# Designing a nanobody against a 2Fe-2S protein, one substitution at a time

The target is a 2Fe-2S iron-sulfur cluster-binding protein from Actinomycetes.

Target sequence: MTSGAGSPGRSPRPDGPAPHQPAGPPGSGPEVSFARSGLTVPWNDAQESLLELAEACDVPVKWSCRTGVCHTCELALMSGTVNYSPDPVEPPAEGNILICCSKPAGGIVLDL

Starting nanobody: EVQLVESGGGLVQAGGSLRLSCVASGIISDNNLLAWYRQPPGNERDWVATIFQDNTLYADSVKGRFTVSRDNAKNTLYLQMNSLEPEDTATYYCWDFRRGIWGQGTLVTVSS

Modelled complex:
């Protein structure tokens, strides 16, 4: 009857490990909050992008190219601003960011 | 130190309304990132809604029916639940991202 509690042989989405703080020492950068996951994490400059931070926290994400071309990593920025490296080929929709090529410019809240 | 206390749950008929409250023993302000989660019987905790400053986000399953709000003067987070369905039956919890604490929950039962 009930779906089991066991882990499936997972797609990149929904039933992976619960979101958590990343391994290792905490960063000293601005706070990154994941509004759906219930997690706030200090930014660590060792991360190359917000996508990598989200992955380190097991926050569910979507991505394809990781370079700002395909916009698969586009999501809403609830609060704050980001810097891009590289700049996206095409800008995301107003109010959105591409997490695969961005870093927080200050404290931010993501729709994740 | 800071505690969160949910209240306002109860038994309600499908189509009815309830207003949940979450009172904090410490200060709640626009700078607090706050959320509601719910745990249906025998299931994992699901995200419901998040509020930060003037911005709100909702799970698709509750959008248009539930409204999250905050009264900073009363250190209280609210969840207005309208058009309740049996699938909304759950223990509802509030969450304060900065403090990392859960309330004890308030049970909502929606009868058909």
């Amino acid at each position: 009857m009930t779906s089991g509690a066991g882990s499936p042989g997972r797609s990149p989405r929904p039933d992976g490990p619960a979101p958590h703080q990343p391994a290792g020492p905490p960063g000293s950068g601005p706070e990154v909050s994941f509004a759906r996951s219930g997690l706030t994490v200090p930014w660590n400059d060792a991360q190359e992008s917000l996508l990598e931070l989200a992955e380190a926290c097991d926050v569910p994400v979507k991505w394809s190219c990781r370079t700002g071309v395909c916009h698969t990593c586009e999501l809403a920025l609830m609060s704050g601003t980001v810097n891009y490296s590289p700049d996206p080929v095409e800008p995301p929709a107003e109010g959105n960011i591409l997490i695969c090529c961005s870093k927080p410019a200050g404290g931010i809240v993501l729709d994740l | 130190e800071v505690q969160l206390v949910e209240s306002g749950g109860g038994l309600v008929q499908a189509g009815g309304s309830l207003r949940l409250s979450c009172v904090a023993s410490g200060i709640i302000s626009d700078n607090n990132l706050l959320a509601w989660y719910r745990q249906p019987p025998g299931n994992e905790r699901d995200w419901v809604a998040t509020i930060f400053q003037d911005n709100t986000l909702y799970a698709d399953s509750v959008k248009g029916r539930f409204t999250v709000s905050r009264d900073n003067a009363k250190n209280t987070l609210y969840l207005q639940m309208n058009s309740l369905e049996p699938e909304d039956t759950a223990t509802y919890y509030c969450w304060d991202f900065r403090r990392g604490i859960w309330g004890q929950g308030t049970l909502v039962t929606v009868s058909s």

Every structure and binding outcome described here was computed by a predictive model, not measured in a laboratory. Residue numbers simply count along each chain.

## Gly100 to Arg

What happens when Gly100, in CDR3 of the nanobody, gains a long, positively charged side chain?

Prediction: The Arg100 mutant is a better predicted binder than the parent sequence, and it becomes the new parent. Gly100 has no steady contact with the target, while Arg100 lightly touches the target's Gln21 and Thr40. Glycine has no side chain to offer, which may be part of the reason, but such slight contact leaves much of the gain unexplained.

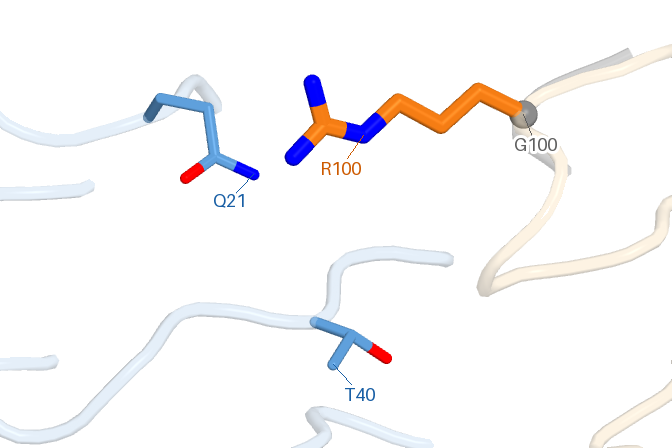
Gly100 to Arg, with the old side chain in gray, the new one in orange and the target's Gln21 and Thr40 in blue. Here and below, any dashes link polar atoms that lie close in one sampled model; only those that persist from model to model count as bonds in the text.

## Leu33 to Ile with Thr56 to Lys

Can CDR1 take a differently branched nonpolar residue at 33 while CDR2 takes a positive charge at 56?

Prediction: This double mutant is a poorer predicted binder, so the parent sequence stays as it was. Leu33 rests against the target's Val109, whereas Ile33 only grazes Ser33, Thr40 and Val109. Residue 56 makes slight contact with the target's Met78 either way, and the binder's Thr50 loses its packing against Met78. Looser nonpolar contact around residue 33 may contribute, but the two substitutions were not separated.

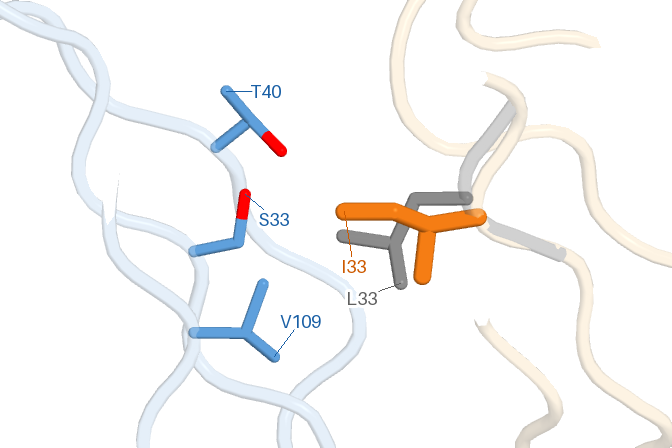
Leu33 to Ile, shown with the target's Ser33, Thr40 and Val109.

## Ile51 to Glu with Trp95 to Tyr

How does the binder respond to a negative charge at CDR2 position 51 and a smaller aromatic ring at CDR3 position 95?

Prediction: The pair makes a much poorer predicted binder, and the parent sequence is kept. In the parent, Ile51 brushes the target's Met78, while Trp95 lies against Gly38 and its side chain hydrogen-bonds to that residue's backbone. The mutant has no reliable modelled placement, so its contacts cannot be read. A charge beside nonpolar Met78 is a plausible problem, though the result belongs to both substitutions together.

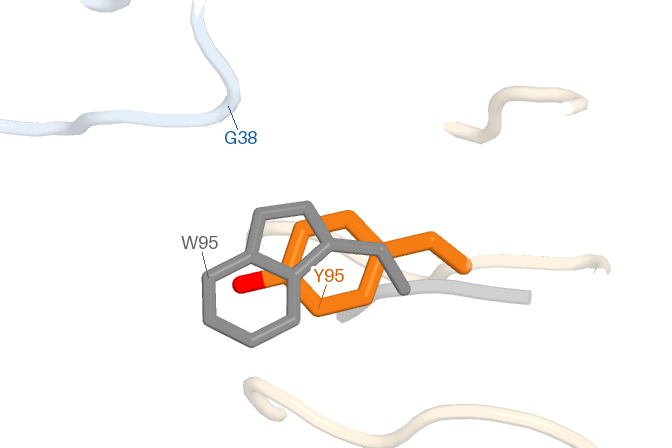
Trp95 to Tyr, shown with the target's Gly38.

## Phe97 to Ser

Does CDR3 still work if the large aromatic residue at 97 becomes small and polar?

Prediction: Ser97 gives a much poorer predicted binder, and Phe97 stays in the parent sequence. Phe97 packs against the target's Ala35, Gly38 and Leu39; with Ser97, the model settles on no dependable pose. The likely reason is that serine is too small and polar to replace that nonpolar contact.

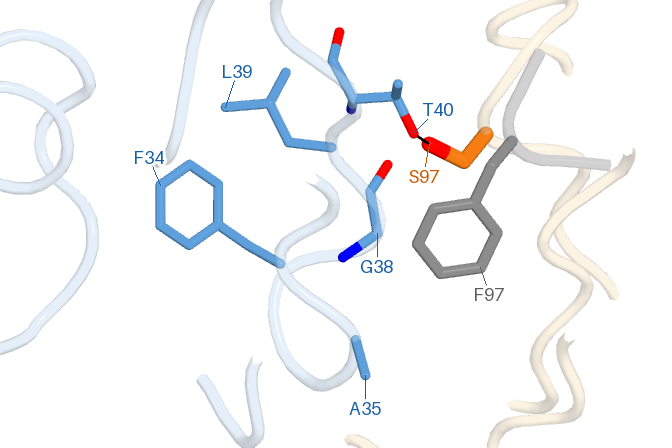
Phe97 to Ser, shown with the target's Phe34, Ala35, Gly38, Leu39 and Thr40.

## Arg98 to His

Can histidine stand in for the arginine next door, also in CDR3?

Prediction: The His98 mutant is about as good a predicted binder as the parent sequence, which is retained. Arg98 forms a salt bridge with the target's Glu31. His98 instead hydrogen-bonds to Glu31 and packs against Thr40, in a somewhat shifted pose. The new contacts may roughly compensate for the lost salt bridge.

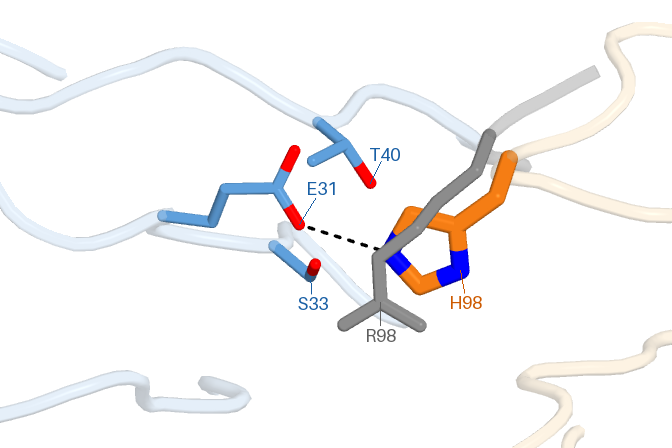
Arg98 to His, shown with the target's Glu31, Ser33 and Thr40.

## Leu57 to Met

Is one nonpolar side chain as good as another at CDR2 position 57?

Prediction: With Met57 the nanobody is a much poorer predicted binder, so Leu57 remains. Leu57 packs against the target's Met78 and Asp111, but the mutant's position is too uncertain to show what replaces those contacts. Both side chains are nonpolar, so polarity offers no explanation, and the contacts supply no other.

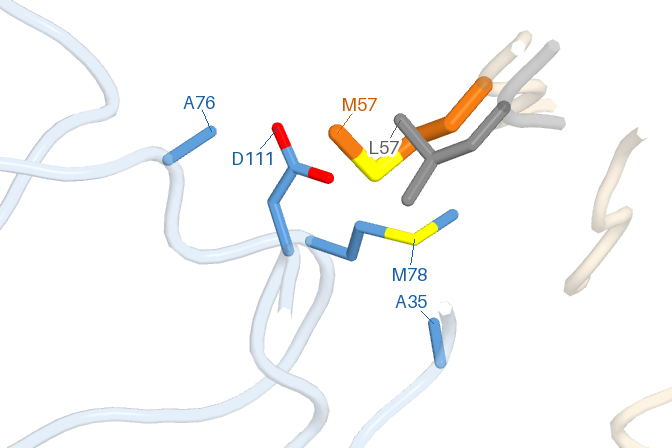
Leu57 to Met, shown with the target's Ala35, Ala76, Met78 and Asp111.

## Phe97 to Trp

If position 97 is aromatic, would a bigger aromatic side chain serve?

Prediction: Trp97 yields a much poorer predicted binder, and the parent sequence is unchanged. The contacts at stake are again those of Phe97 with the target's Ala35, Gly38 and Leu39, and again no trustworthy pose emerges for the mutant. Tryptophan's extra bulk may be hard to fit here.

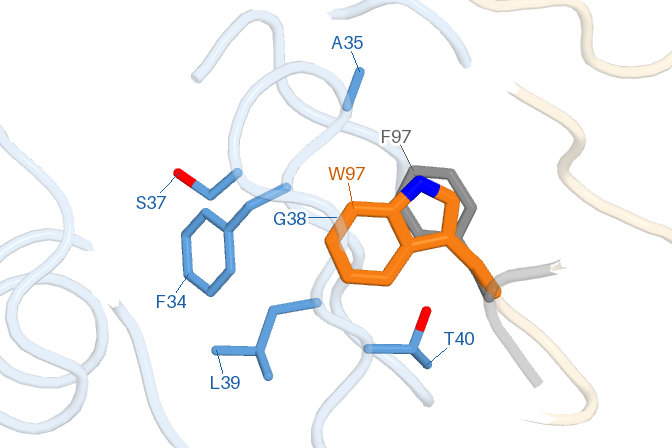
Phe97 to Trp, laid onto the earlier design's pose, with the target's Phe34, Ala35, Ser37, Gly38, Leu39 and Thr40.

## Phe97 to Leu

What if position 97 stays nonpolar but gives up its ring?

Prediction: Leu97 also makes a much poorer predicted binder, and Phe97 is kept. No confident arrangement replaces the packing of Phe97 on the target's Ala35, Gly38 and Leu39. It seems that nonpolar character alone is not enough at this position, at least with the rest of the parent sequence held fixed.

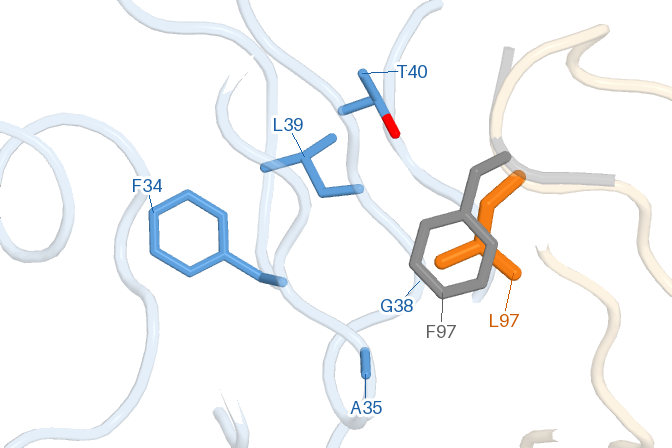
Phe97 to Leu, shown with the target's Phe34, Ala35, Gly38, Leu39 and Thr40.

## Arg100 to Phe

Does position 100 need its positive charge, or will an uncharged aromatic side chain do?

Prediction: Phe100 leaves predicted binding about the same, and the parent sequence keeps Arg100. Arg100 lightly touches the target's Gln21 and Thr40; Phe100 reaches only Gln21, again slightly. Elsewhere, the binder's Thr50 no longer packs on Met78 and its Arg98 loses the salt bridge with Glu31. The even result suggests that charge at 100 is not essential in this parent.

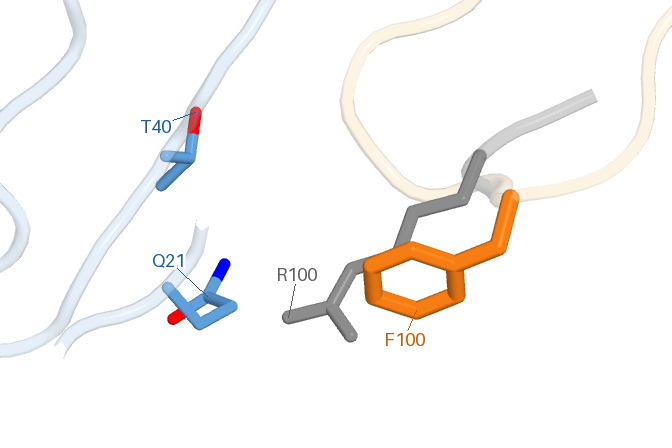
Arg100 to Phe, shown with the target's Gln21 and Thr40.

## Asn55 to Leu with Arg100 to Leu

Can two polar side chains, one in CDR2 and one in CDR3, both become leucine?

Prediction: The double mutant is a much poorer predicted binder and is not carried forward. Asn55 packs on the target's Met78 and its side chain hydrogen-bonds to that residue's backbone, while Arg100 makes only light contacts with Gln21 and Thr40. The mutant's own contacts are unresolved. Leucine's side chain cannot form the hydrogen bond made by Asn55, a likely cost, but the trial does not isolate either substitution.

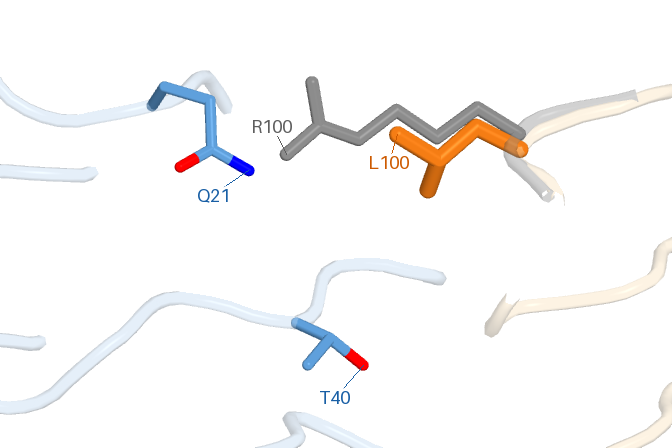
Arg100 to Leu, laid onto the earlier design's pose, with the target's Gln21 and Thr40.

## Thr50 to Ile

What does CDR2 lose or gain when Thr50 swaps its hydroxyl for a larger, wholly nonpolar side chain?

Prediction: Ile50 produces a much poorer predicted binder, so Thr50 stays. The Thr50 side chain hydrogen-bonds to the backbone of the target's Ala35 and packs against Ala35 and Met78. No clear pose is available for the mutant, but isoleucine cannot make that side-chain hydrogen bond, which probably matters.

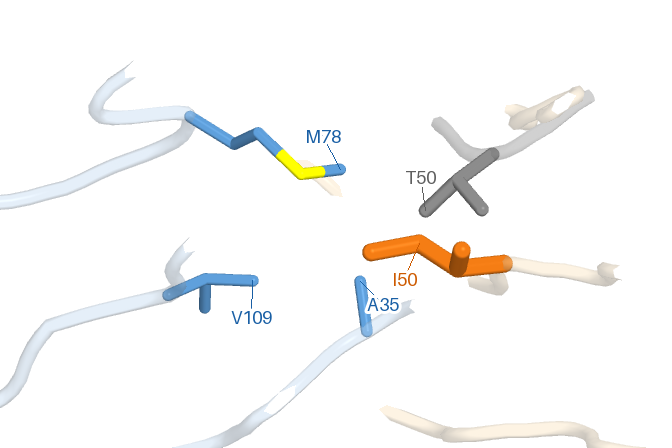
Thr50 to Ile, shown with the target's Ala35, Met78 and Val109.

## Phe97 to Ile with Arg98 to Ile

Could two neighboring isoleucines replace an aromatic residue and a charged one in CDR3?

Prediction: Together they make a better predicted binder, and both enter the new parent sequence. Ile97 keeps the packing of Phe97 on the target's Ala35, Gly38 and Leu39, and its backbone hydrogen-bonds to Thr40. Ile98 gives up the salt bridge with Glu31 for slight contact with Glu31, Ser33 and Thr40.

The pose also shifts. The binder's Leu33 now packs on Ala35 and its Leu57 on Arg36, while Tyr37 trades hydrogen bonds to the backbones of Arg36 and Gly38 for one to Ser37. Trp47 loses its hydrogen bond to the backbone of Ala35. The added nonpolar packing may outweigh the lost polar contacts, but neither isoleucine can be credited alone.

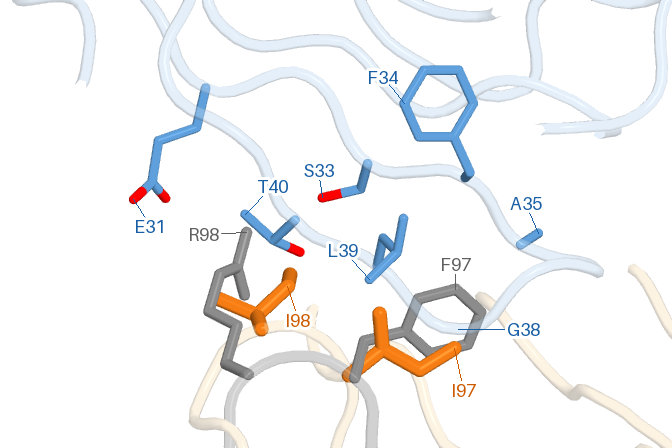
Phe97 to Ile and Arg98 to Ile, shown with the target's Glu31, Ser33, Phe34, Ala35, Gly38, Leu39 and Thr40.

## Asn32 to Ser

Does a smaller polar residue at CDR1 position 32 make any difference?

Prediction: The Ser32 mutant is a better predicted binder and becomes the parent sequence. Neither Asn32 nor Ser32 makes a steady contact with the target, so the contacts do not explain the improvement.

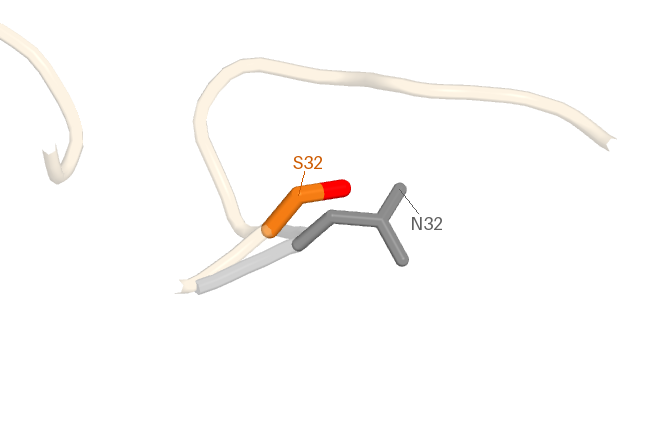
Asn32 to Ser, where no target residue is close enough to be drawn.

## Leu57 to Lys

With the target's Asp111 nearby, is a positive charge useful at position 57?

Prediction: Lys57 gives a much poorer predicted binder, and Leu57 is retained. Leu57 packs on the target's Arg36, Met78 and Asp111. Lys57 does gain a salt bridge with Asp111, but it loses Met78 and brings its positive charge close to that of Arg36. The pose shifts too: the binder's Tyr37 leaves Pro8, and Arg45 loses hydrogen bonds with Pro8 and Arg10. Repulsion from Arg36 may help explain the decline.

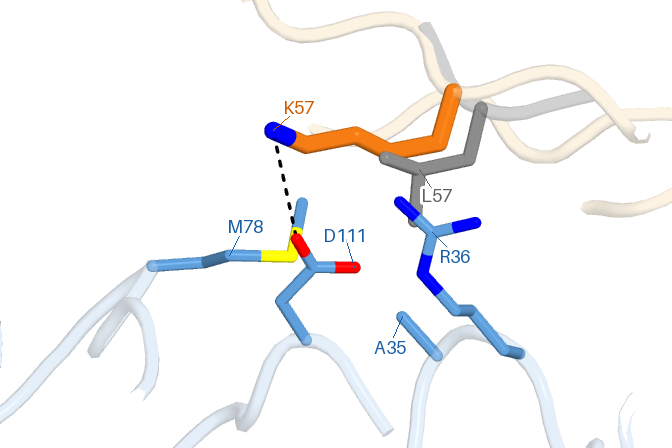
Leu57 to Lys, shown with the target's Ala35, Arg36, Met78 and Asp111.

## Leu57 to Tyr with Arg100 to Lys

Can position 57 become aromatic while position 100 keeps its positive charge on a different side chain?

Prediction: This combination is a much poorer predicted binder, leaving the parent sequence in place. Yet Tyr57 touches the same target residues as Leu57: Arg36, Met78 and Asp111. Lys100 keeps the side-chain hydrogen bond that Arg100 makes to the backbone of Thr40, and adds packing on Ala5 and Thr40. The listed contacts therefore do not account for the result.

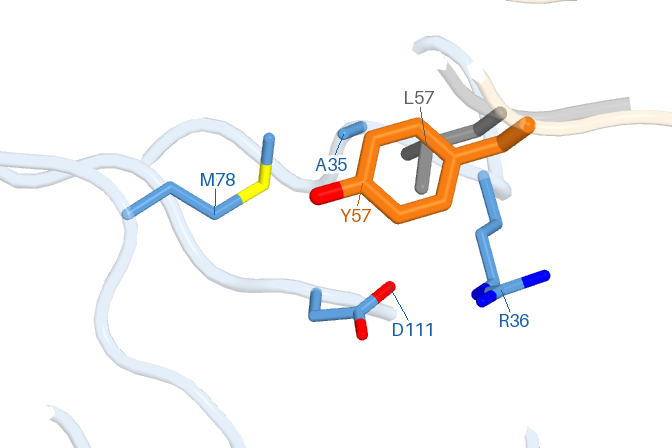
Leu57 to Tyr, shown with the target's Ala35, Arg36, Met78 and Asp111.

## Leu57 to Gln with Arg100 to Gln

What if both positions carry an uncharged polar glutamine?

Prediction: The two glutamines make a much poorer predicted binder, and neither is kept. At stake are the packing of Leu57 on the target's Arg36, Met78 and Asp111, and the hydrogen bond from Arg100 to the backbone of Thr40. The mutant's pose is too uncertain to compare. Glutamine is a weaker partner for nonpolar Met78, a possible factor, but the substitutions came together.

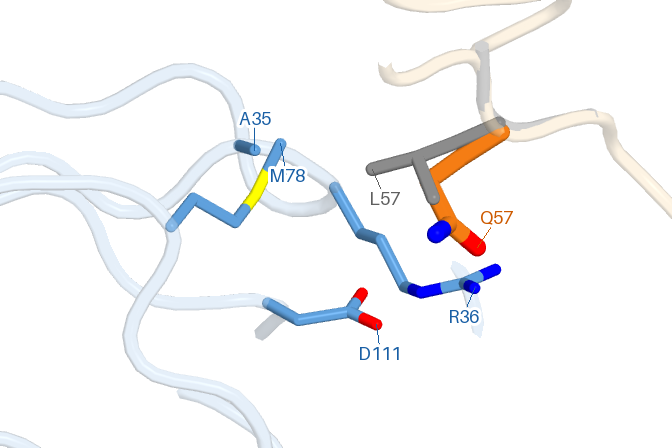
Leu57 to Gln, laid onto the earlier design's pose, with the target's Ala35, Arg36, Met78 and Asp111.

## Phe52 to Met with Trp95 to Arg

Can the binder replace two aromatic residues, one in CDR2 and one in CDR3, with flexible side chains?

Prediction: The double mutant is a poorer predicted binder, so the parent sequence stands. Met52 keeps the packing of Phe52 on the target's Met78, Ser79 and Val109. Arg95 keeps the side-chain hydrogen bond to the backbone of Gly38 but loses Trp95's packing on Pro8. The binder's Arg100 gains a salt bridge with Glu31, while framework contacts with Pro8 and Arg10 are lost. Weaker packing around Pro8 may outweigh the new polar contacts, though the pair cannot be separated.

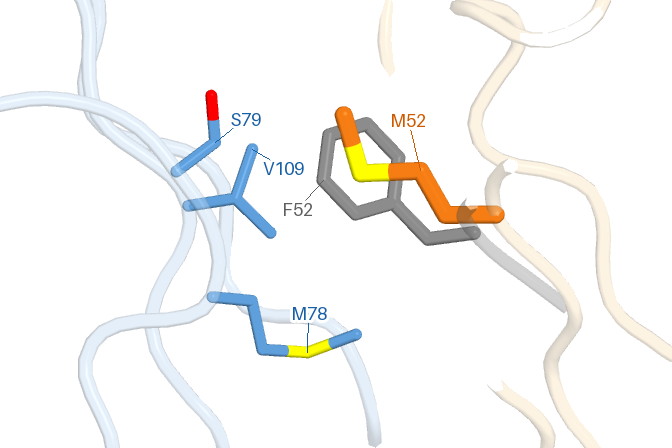
Phe52 to Met, shown with the target's Met78, Ser79 and Val109.

## The final design

The best design carries Ser32, Ile97, Ile98 and Arg100. It is a far better predicted binder than the starting nanobody, with moderate confidence in its modelled interface; whether it binds in reality is unknown.

Final nanobody: EVQLVESGGGLVQAGGSLRLSCVASGIISDNSLLAWYRQPPGNERDWVATIFQDNTLYADSVKGRFTVSRDNAKNTLYLQMNSLEPEDTATYYCWDIIRRIWGQGTLVTVSS

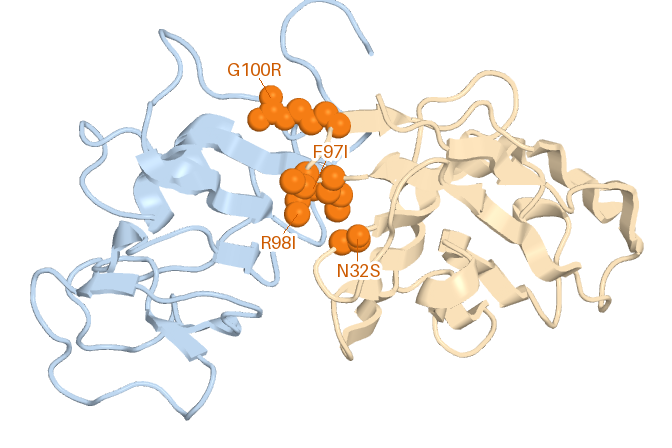
The whole final complex, with the target in pale blue, the binder in pale orange and the side chains that differ from the start as orange spheres.

## What this target wants from a binder

The predictions favor a nonpolar core with a few well-placed hydrogen bonds. In CDR2, Leu57 is the clearest position to preserve: Met and Lys alone, and Tyr or Gln alongside a change at 100, all fare much worse. Thr50 suits a spot needing both a small side chain and a hydrogen bond to the backbone of the target's Ala35. Phe52 covers Met78, Ser79 and Val109, and Asn55 sits on Met78, but their substitutions were tried only in pairs.

In CDR3, position 97 needs a nonpolar side chain that suits its surroundings. Ser, Trp and Leu fail beside Arg98, while Ile succeeds together with Ile98, so the two are best treated as a unit. The salt bridge from Arg98 to Glu31 appears dispensable. Position 100 favors Arg over Gly, though Phe does about as well in an earlier parent. Trp95 is worth keeping for its contacts with Pro8 and Gly38, with the caution that it was never changed alone.

In CDR1, Leu33 offers nonpolar contact with Ala35 and Val109, and Ser32 helps for reasons the contacts do not show. The framework contributes as well, through Tyr37, Glu44, Arg45, Asp46, Trp47 and Trp102, mostly around the target's Pro8 and Arg10. The main things to avoid are a positive charge near Arg36, the loss of Thr50's hydrogen bond, and the assumption that similar side chains are interchangeable at 57 or 97.